Scientist: The target is an addiction module toxin of the RelE/StbE family, from Bacteria.
Target sequence: MPAKYLSTDKSVQKQLKKLPLHINEKVIKVLSVIQENPLSGVRLHGDLKNYYKFRVGDYRIIYKFDKTLSIVEILKVEHRQGVYR
Starting design, an antibody Fv with heavy (VH) and light (VL) chains: VH: DVQLQESGPSLVKPSQTLSLTCSVTGDSIKNNINSWIRKFPGNRLEYMGYVLTKGKIRYNPSLKSRISITRDTSKNQYYLDLNSVTTEDTATYYCANNAFAYWGQGTLVTVSA VL: DIVLTQSPATLSVTPGNSVSLSCRASQSVYLFLHWYQQKSHESPRLLIKYIKKLESGIPSRFSGSGSGTDFTLSINSVETEDFGMYFCQQSFSFPFTFGGGTKLEIK

In silico complex, binder last:
Amino acid sequence: MPAKYLSTDKSVQKQLKKLPLHINEKVIKVLSVIQENPLSGVRLHGDLKNYYKFRVGDYRIIYKFDKTLSIVEILKVEHRQGVYR
Amino acid sequence: DVQLQESGPSLVKPSQTLSLTCSVTGDSIKNNINSWIRKFPGNRLEYMGYVLTKGKIRYNPSLKSRISITRDTSKNQYYLDLNSVTTEDTATYYCANNAFAYWGQGTLVTVSA
Amino acid sequence: DIVLTQSPATLSVTPGNSVSLSCRASQSVYLFLHWYQQKSHESPRLLIKYIKKLESGIPSRFSGSGSGTDFTLSINSVETEDFGMYFCQQSFSFPFTFGGGTKLEIK
């Protein structure tokens, strides 16, 4: 079920500006995939209900899906370092 | 079928508060992004702000502390208050939802002494 | 704020011909670019969301393309009902902003 709305916050916007060009292009494609199917990401563990991650090469996108509002909120685009919080 | 309708005064004096109501039928405002947008003379559109829930509100910084967007889910209405208006606030005001897929008819508000 | 610059300001066309309308962003808005039509005395109507996704009920003669900072709305075989104002809008960075519009008028 596609999401009606896709949003970013200020920190994500800064992260996107710093990405290498070829990663940026892949992220754009993945954001479209996430919007078309918000449940395609991997759910995060524990108390992070409705939070997902989606791998893009050496990077990952952390997002939240609000099913009632049909909104995907992009929360982080970060290098996969094993640090997760 | 979702419908939005703006209501409120068509004339407001400078320094007063402009208050508008958006009445929604066909869906609950709890299920949608509830936005206010205005169109100035000369076809310039400005996104004023939105409310999702009581704690998730975003206002255009250009309006600073002059703007307040609130809602009443029991009446299925949401509201715009714009304080300390000037003639530069003369515009057609629209309410909109669902990432701007549904817009009200628009209401012209003139600010004049 | 992200500035969206639309060109041309006015575009005159004979019905049946095709046109392209330009929107340029002051910084990348990624896929977060949308197109609206507003006819005289009507509210804006969403045509295309996220660069190229046609909204339900919009004729297939409308299409969108572009990436990053440069975006195009194309109308294949313009019909008389298509005349009016066209706006691009970004939803990448709040406050969301609109372009200044392109007026599509009969030649």
Which facts here are measured?

Colleague: None. Every structure and every binding outcome we discuss comes from a structure prediction model, not from an experiment. Residues are numbered sequentially along each chain.

Scientist: The first candidate is light Y50H. Light Y50, in CDR-L2, packs on the target's L6 and Q35, and its side chain hydrogen-bonds to the backbone of L6. What is the predicted consequence for binding?

Colleague: Decline, and a large one. The starting design stays the working design. With H50 the model no longer settles on a way for the two proteins to dock, so there are no new contacts to read. Histidine is smaller and more polar than tyrosine, which probably suits the greasy L6 less well.

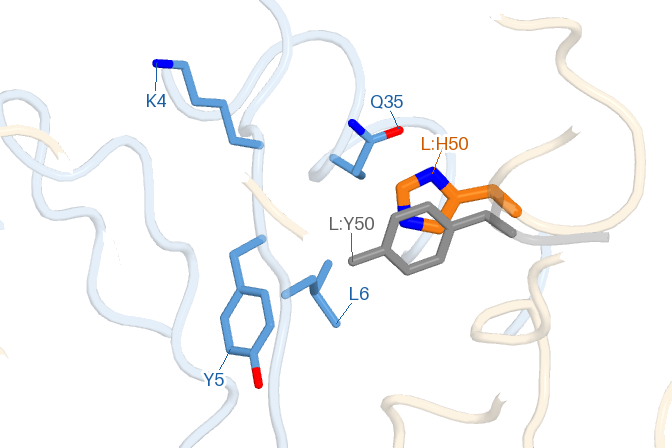
Light Y50H, with the old side chain in gray, the new one in orange and the target's K4, Y5, L6 and Q35 in blue. Only one of the repeated predictions is pictured each time, with dashes for its possible hydrogen bonds; the text follows the consensus of the predictions, so the two can differ.

Scientist: Next is light F92Y, in CDR-L3. F92 packs on the target's Q13 and L16, on a helix, and its backbone hydrogen-bonds to T8 and Q13. What is the expected effect on binding?

Colleague: It is expected to enhance binding, by a plain margin, so Y92 joins the working design. Y92 still packs on Q13 and L16, and its backbone keeps the hydrogen bond to Q13 but not the one to T8. Those contacts don't account for the gain. They show only that the aromatic ring keeps its place.

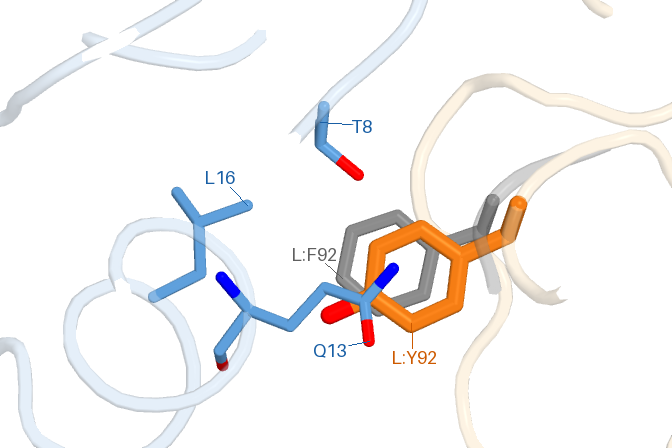
Light F92Y beside the target's T8, Q13 and L16.

Scientist: Same position, from the new working design: light Y92Q. Y92 packs on the target's Q13 and L16, with a backbone hydrogen bond to Q13. What is the replacement likely to do to binding?

Colleague: Likely diminish it, by a lot, so Y92 stays. The predicted docking falls apart, leaving no reliable contacts for Q92. Glutamine is polar and has no ring, so it is probably a poor partner for L16.

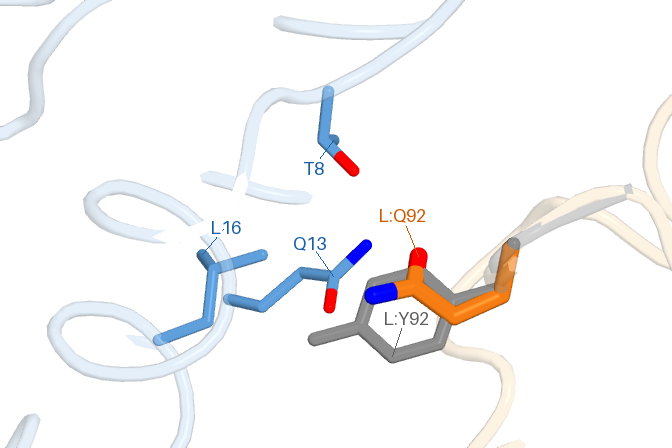
Light Y92Q, laid onto the earlier design's pose, with the target's T8, Q13 and L16.

Scientist: Back to CDR-L2, with light Y50I. In the working design Y50 packs on the target's Y5, L6 and Q35, and its side chain hydrogen-bonds to the backbone of L6. Is predicted binding diminished in this candidate?

Colleague: Yes, greatly diminished, and Y50 is kept. I50 packs only on Q35, losing Y5, L6 and the hydrogen bond. Isoleucine is greasy but has neither a ring nor a polar group, so greasiness alone is probably not enough here.

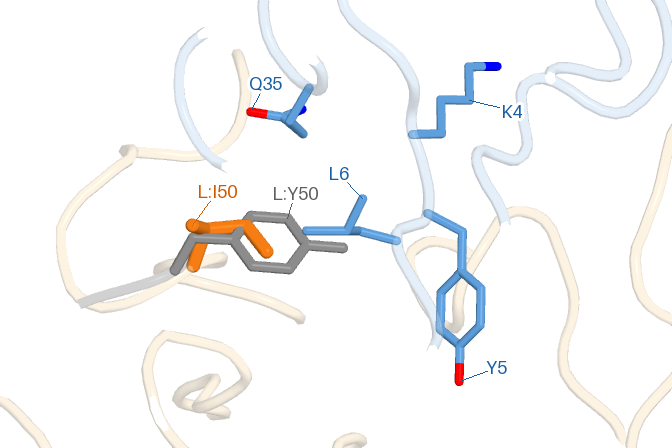
Light Y50I with the target's K4, Y5, L6 and Q35.

Scientist: Now three replacements at once: heavy A99L, light K52S and light Y92F. Heavy A99, in CDR-H3, packs on the target's K4 and Y5. Light K52, in CDR-L2, has no steady contact with the target. Light Y92 packs on Q13 and L16, with its backbone bonded to Q13. What outcome would you anticipate for binding?

Colleague: A decline in the predictions, plain but not drastic, so none of the three is carried forward. L99 packs on Y5 and gains a backbone hydrogen bond to it, but loses K4. S52 still touches nothing steadily. F92 keeps its packing and regains the backbone hydrogen bond to T8. The contacts don't explain the drop, and the three changes can't be separated.

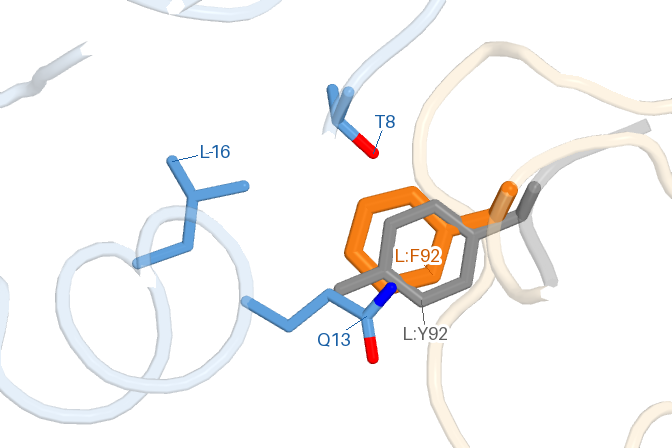
Light Y92F, one of this candidate's three replacements, with the target's T8, Q13 and L16.

Scientist: Another triple: heavy N31F, light Y30P and light Y50D. Heavy N31, in CDR-H1, makes only slight contact with the target's T68 and L69. Light Y30, in CDR-L1, packs on L16, N24 and I28. Light Y50 has its usual contacts with Y5, L6 and Q35. The predicted consequence?

Colleague: Decline, again a large one, and the working design is unchanged. No dependable docking is predicted, so none of the new side chains can be placed. Proline and aspartate both remove an aromatic ring, which may hurt, but this candidate alone can't say which replacement matters most.

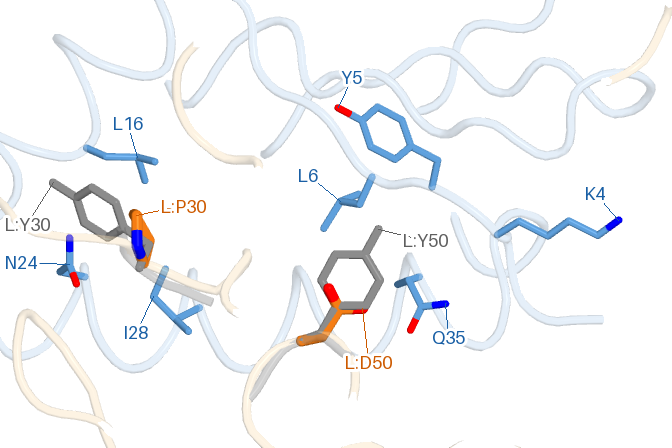
Light Y30P and light Y50D, laid onto the earlier design's pose, with the target's K4, Y5, L6, L16, N24, I28 and Q35.

Scientist: A single replacement in CDR-L2 next, light I51M. I51 has no steady contact with the target. What is the expected effect on binding?

Colleague: It is expected to enhance binding strongly, and M51 enters the working design. Yet M51 makes only a glancing contact with the target's I28, while light Y30 now also packs on V27. Methionine's longer side chain may help it reach I28, but such small changes don't explain so large a gain.

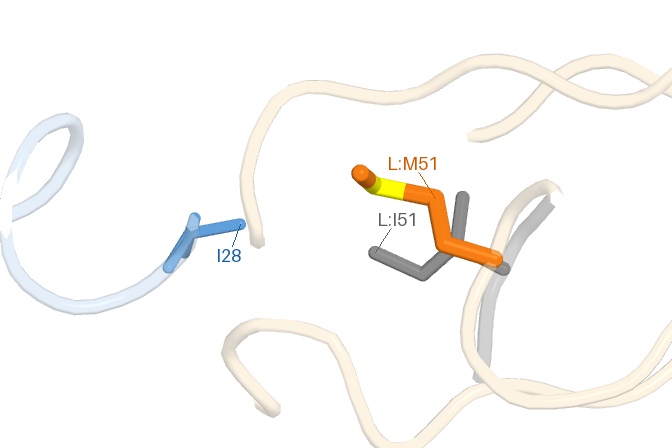
Light I51M near the target's I28.

Scientist: Then light V29I, light Y30W and light Y92F together. V29, in CDR-L1, has no steady target contact. Y30 packs on the target's L16, V27 and I28, and its side chain hydrogen-bonds to the backbone of L16. Y92 packs on Q13 and L16, with backbone hydrogen bonds to T8 and Q13. What is this candidate likely to do to binding?

Colleague: Likely enhance it, by a plain margin, and all three replacements are carried forward. W30 loses the hydrogen bond but packs on N24 as well as L16, V27 and I28. F92 keeps all of Y92's contacts, and I29 still has none. Tryptophan's larger ring system may suit this helical surface, though the gain belongs to the three together.

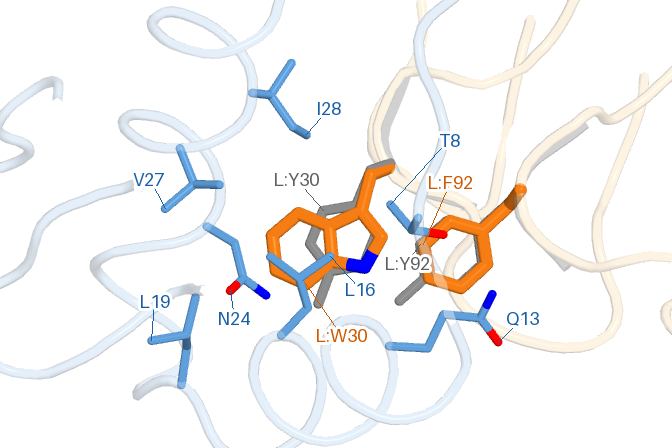
Light Y30W and light Y92F with the target's T8, Q13, L16, L19, N24, V27 and I28.

Scientist: Light Y50N, then. Y50 still packs on the target's Y5, L6 and Q35 and bonds to the backbone of L6. Is predicted binding diminished?

Colleague: Yes, severely, so Y50 remains. N50 packs on Q35 and hydrogen-bonds to it, but Y5 and L6 are lost. Elsewhere, heavy L52 no longer packs on L69, and light K53 loses its hydrogen bond to S32. Asparagine is small and polar, so it probably can't replace the ring against L6.

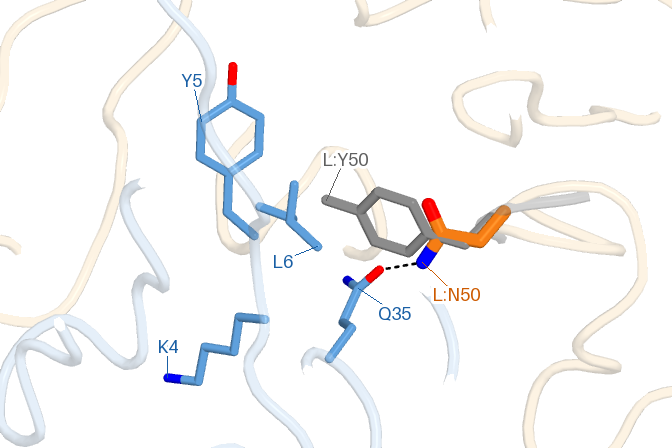
Light Y50N with the target's K4, Y5, L6 and Q35.

Scientist: What about light K53H, also in CDR-L2? K53 forms a salt bridge with the target's E36, packs on it, and hydrogen-bonds to S32. If you tried it, what would you anticipate?

Colleague: Essentially no change in predicted binding, so K53 is kept. H53 hydrogen-bonds to E36 and packs on P2, Q35 and E36. Light M51 now packs on I28, while three contacts go: heavy I33 with I71, heavy L52 with L69, and the F92 backbone bond to T8. Keeping a polar partner for the negatively charged E36 may be what preserves the balance.

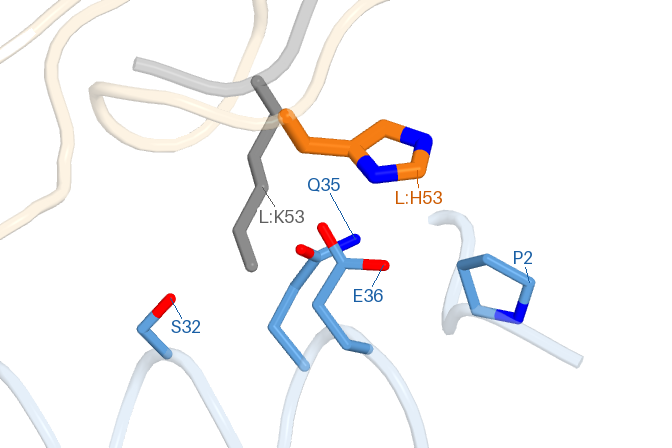
Light K53H with the target's P2, S32, Q35 and E36.

Scientist: Light Y50D comes up again, this time alone. Y50's contacts with the target's Y5, L6 and Q35 are as before. A verdict on the predicted consequence?

Colleague: Decline, and a large one, so Y50 stays. The model finds no trustworthy docking with D50. Aspartate is small and negatively charged, probably a poor match for L6. This shows that the replacement is damaging by itself in the current working design.

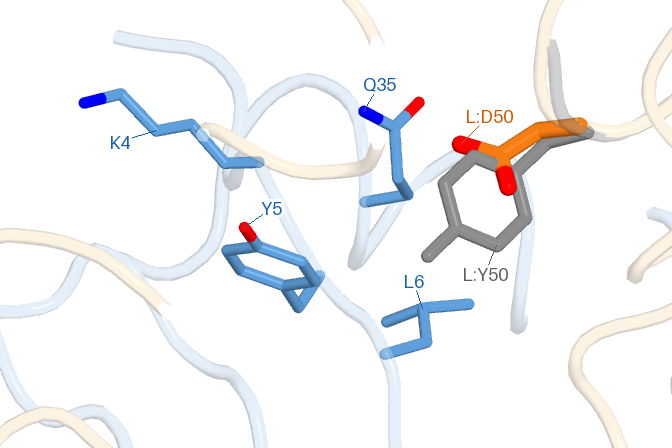
Light Y50D, laid onto the earlier design's pose, with the target's K4, Y5, L6 and Q35.

Scientist: And light F92Y, now that the working design has F92 again? F92 packs on the target's Q13 and L16, with backbone hydrogen bonds to T8 and Q13. What is the expected effect?

Colleague: It is expected to diminish binding greatly, so F92 stays. Y92 keeps Q13 but loses L16 and the bond to T8, and heavy I33 and L52 lose I71 and L69. The same replacement was favorable in the starting design, so its effect depends on the surrounding residues. The added hydroxyl may fit less well here, but which neighbor matters isn't resolved.

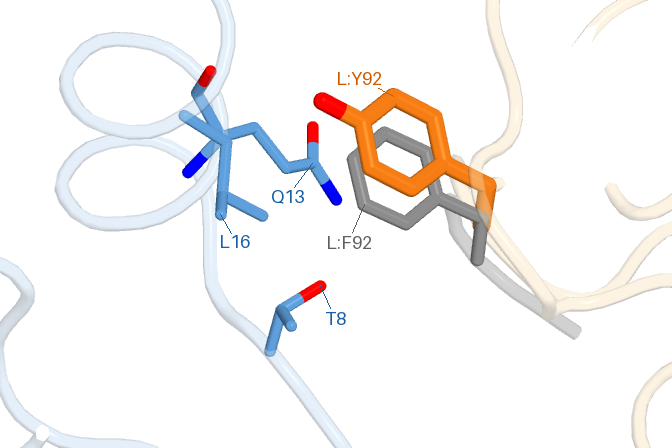
Light F92Y in the later working design, with the target's T8, Q13 and L16.

Scientist: Consider light W30R. W30 packs on the target's L16, N24, V27 and I28. What is the replacement likely to do to binding?

Colleague: Likely diminish it, by a wide margin, and W30 is kept. With R30 the predicted docking is lost. Arginine puts a positive charge where the tryptophan met mostly greasy side chains, which is probably unfavorable.

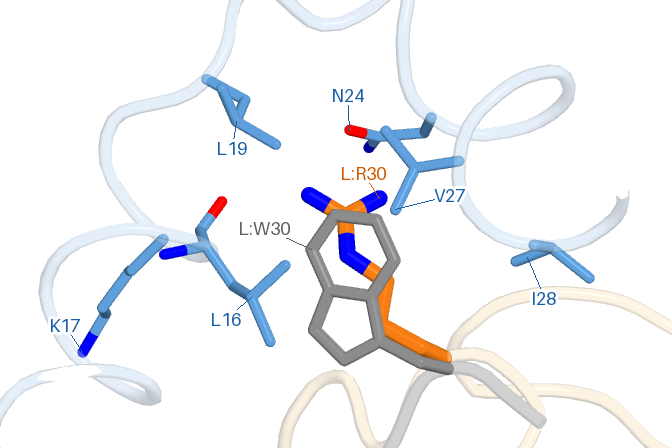
Light W30R, laid onto the earlier design's pose, with the target's L16, K17, L19, N24, V27 and I28.

Scientist: Light F92K, with F92 still on the target's Q13 and L16 and its backbone bonded to T8 and Q13. Is predicted binding diminished?

Colleague: Yes, heavily, and F92 remains. K92 leaves no docking the model can commit to. Lysine swaps an aromatic ring for a charged, flexible chain, probably a poor neighbor for L16.

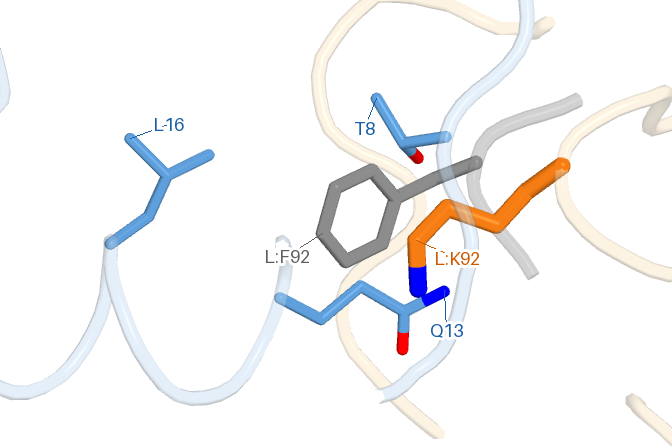
Light F92K with the target's T8, Q13 and L16.

Scientist: On the heavy chain, L52I in CDR-H2. L52 packs on the target's L69 and I71. What outcome would you anticipate?

Colleague: Essentially no change in the predictions, so L52 is retained. I52 has no steady contact with the target, yet nothing is lost overall. This greasy contact therefore seems dispensable.

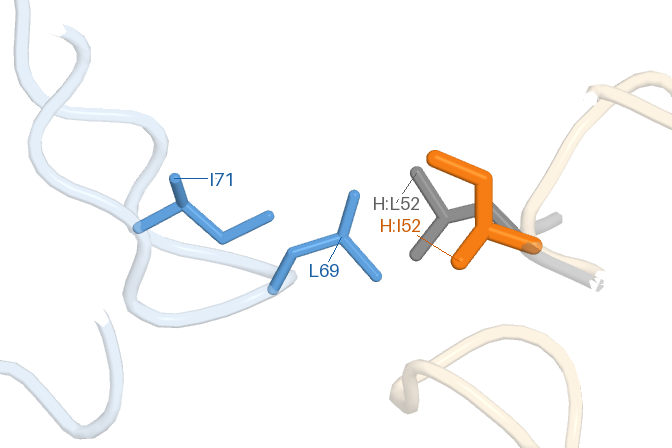
Heavy L52I with the target's L69 and I71.

Scientist: Light S93N, in CDR-L3? S93 hydrogen-bonds to the target's Q13. One word again.

Colleague: None, as far as the predictions show, and S93 stays. N93 packs on Q13 instead of hydrogen-bonding to it. Both side chains are small and polar, which may be why they are interchangeable.

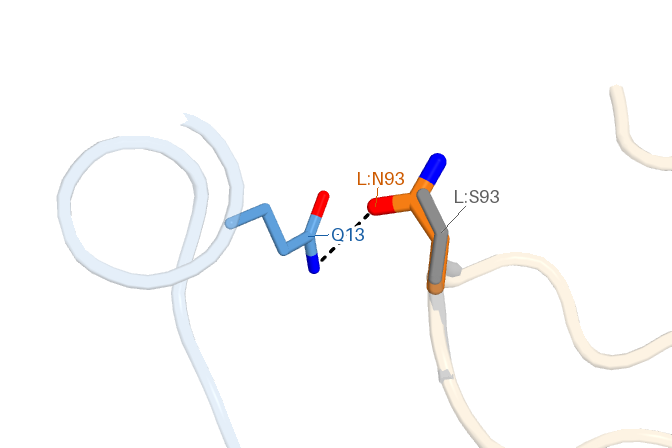
Light S93N beside the target's Q13.

Scientist: Heavy N31M, in CDR-H1. N31 makes only slight contact with the target's K4, T68 and L69. What is the expected effect?

Colleague: It is expected to have no real effect, so N31 is kept. M31 packs on T68, but that extra contact brings no predicted benefit. This edge of the interface seems to have little influence.

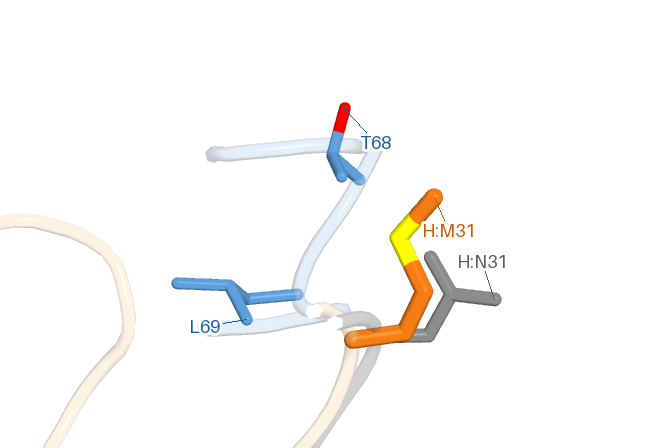
Heavy N31M with the target's T68 and L69.

Scientist: One more triple: heavy N32W, light W30S and light Y50L. Heavy N32, in CDR-H1, barely contacts the target's K4 and L69. Light W30 packs on L16, N24, V27 and I28, and light Y50 holds Y5, L6 and Q35. What is this likely to do to binding?

Colleague: Likely diminish it, by a large margin, so the working design stands. No credible docking emerges, and the new contacts can't be read. Two light-chain aromatic rings disappear together, a plausible cause, but the replacements aren't separated.

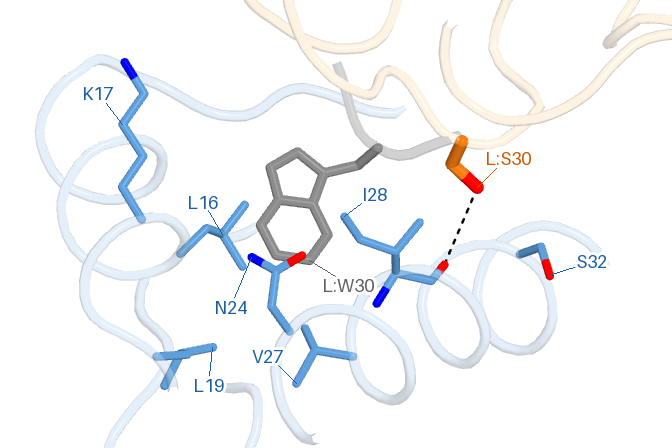
Light W30S with the target's L16, K17, L19, N24, V27, I28 and S32.

Scientist: So which design ends up best?

Colleague: The one carrying light V29I, Y30W and I51M, with F92 as it was at the start. Its predicted binding is far better than the starting design's, and its predicted interface is confident.
Final design: VH: DVQLQESGPSLVKPSQTLSLTCSVTGDSIKNNINSWIRKFPGNRLEYMGYVLTKGKIRYNPSLKSRISITRDTSKNQYYLDLNSVTTEDTATYYCANNAFAYWGQGTLVTVSA VL: DIVLTQSPATLSVTPGNSVSLSCRASQSIWLFLHWYQQKSHESPRLLIKYMKKLESGIPSRFSGSGSGTDFTLSINSVETEDFGMYFCQQSFSFPFTFGGGTKLEIK

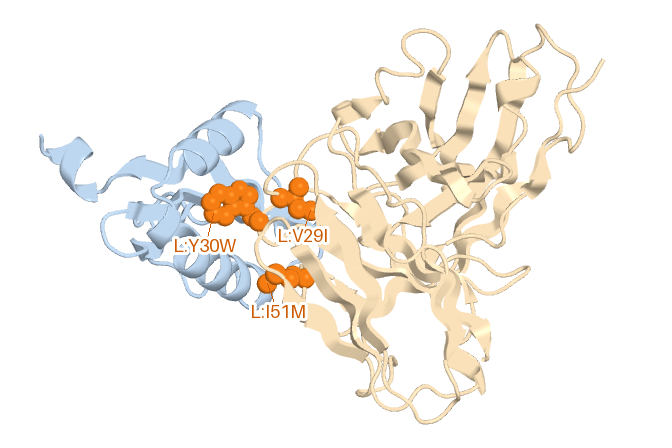
The whole final complex, with the target in pale blue, the binder in pale orange and the side chains that differ from the start as orange spheres.

Scientist: What does this target want from a binder, then?

Colleague: The predictions favor a light chain that carries the interface on aromatic side chains. At light 50, keep tyrosine: it meets the target's Y5, L6 and Q35 and bonds to the L6 backbone. Histidine, isoleucine, asparagine and aspartate each fail badly there on their own, and leucine appears only in a failed triple.

At light 92, they favor an aromatic ring against Q13 and L16, and avoiding glutamine or lysine. Choose between phenylalanine and tyrosine in context, because the preference shifts with the rest of the design.

At light 30, a large aromatic suits L16, N24, V27 and I28. Arginine is clearly unfavorable, while proline and serine were seen only in failed combinations. Tryptophan looks good, but its gain came with two other changes. Methionine at light 51 is strongly favored for reasons the contacts don't reveal.

At light 53, a side chain that can pair with the negative charge of E36 is sensible; lysine and histidine come out about equal. Light 93 accepts serine or asparagine. Heavy 31 and 52 tolerate the single replacements tried, so they offer less leverage. Above all, avoid giving up the light-chain rings at 50 and 92 for small, polar or charged side chains.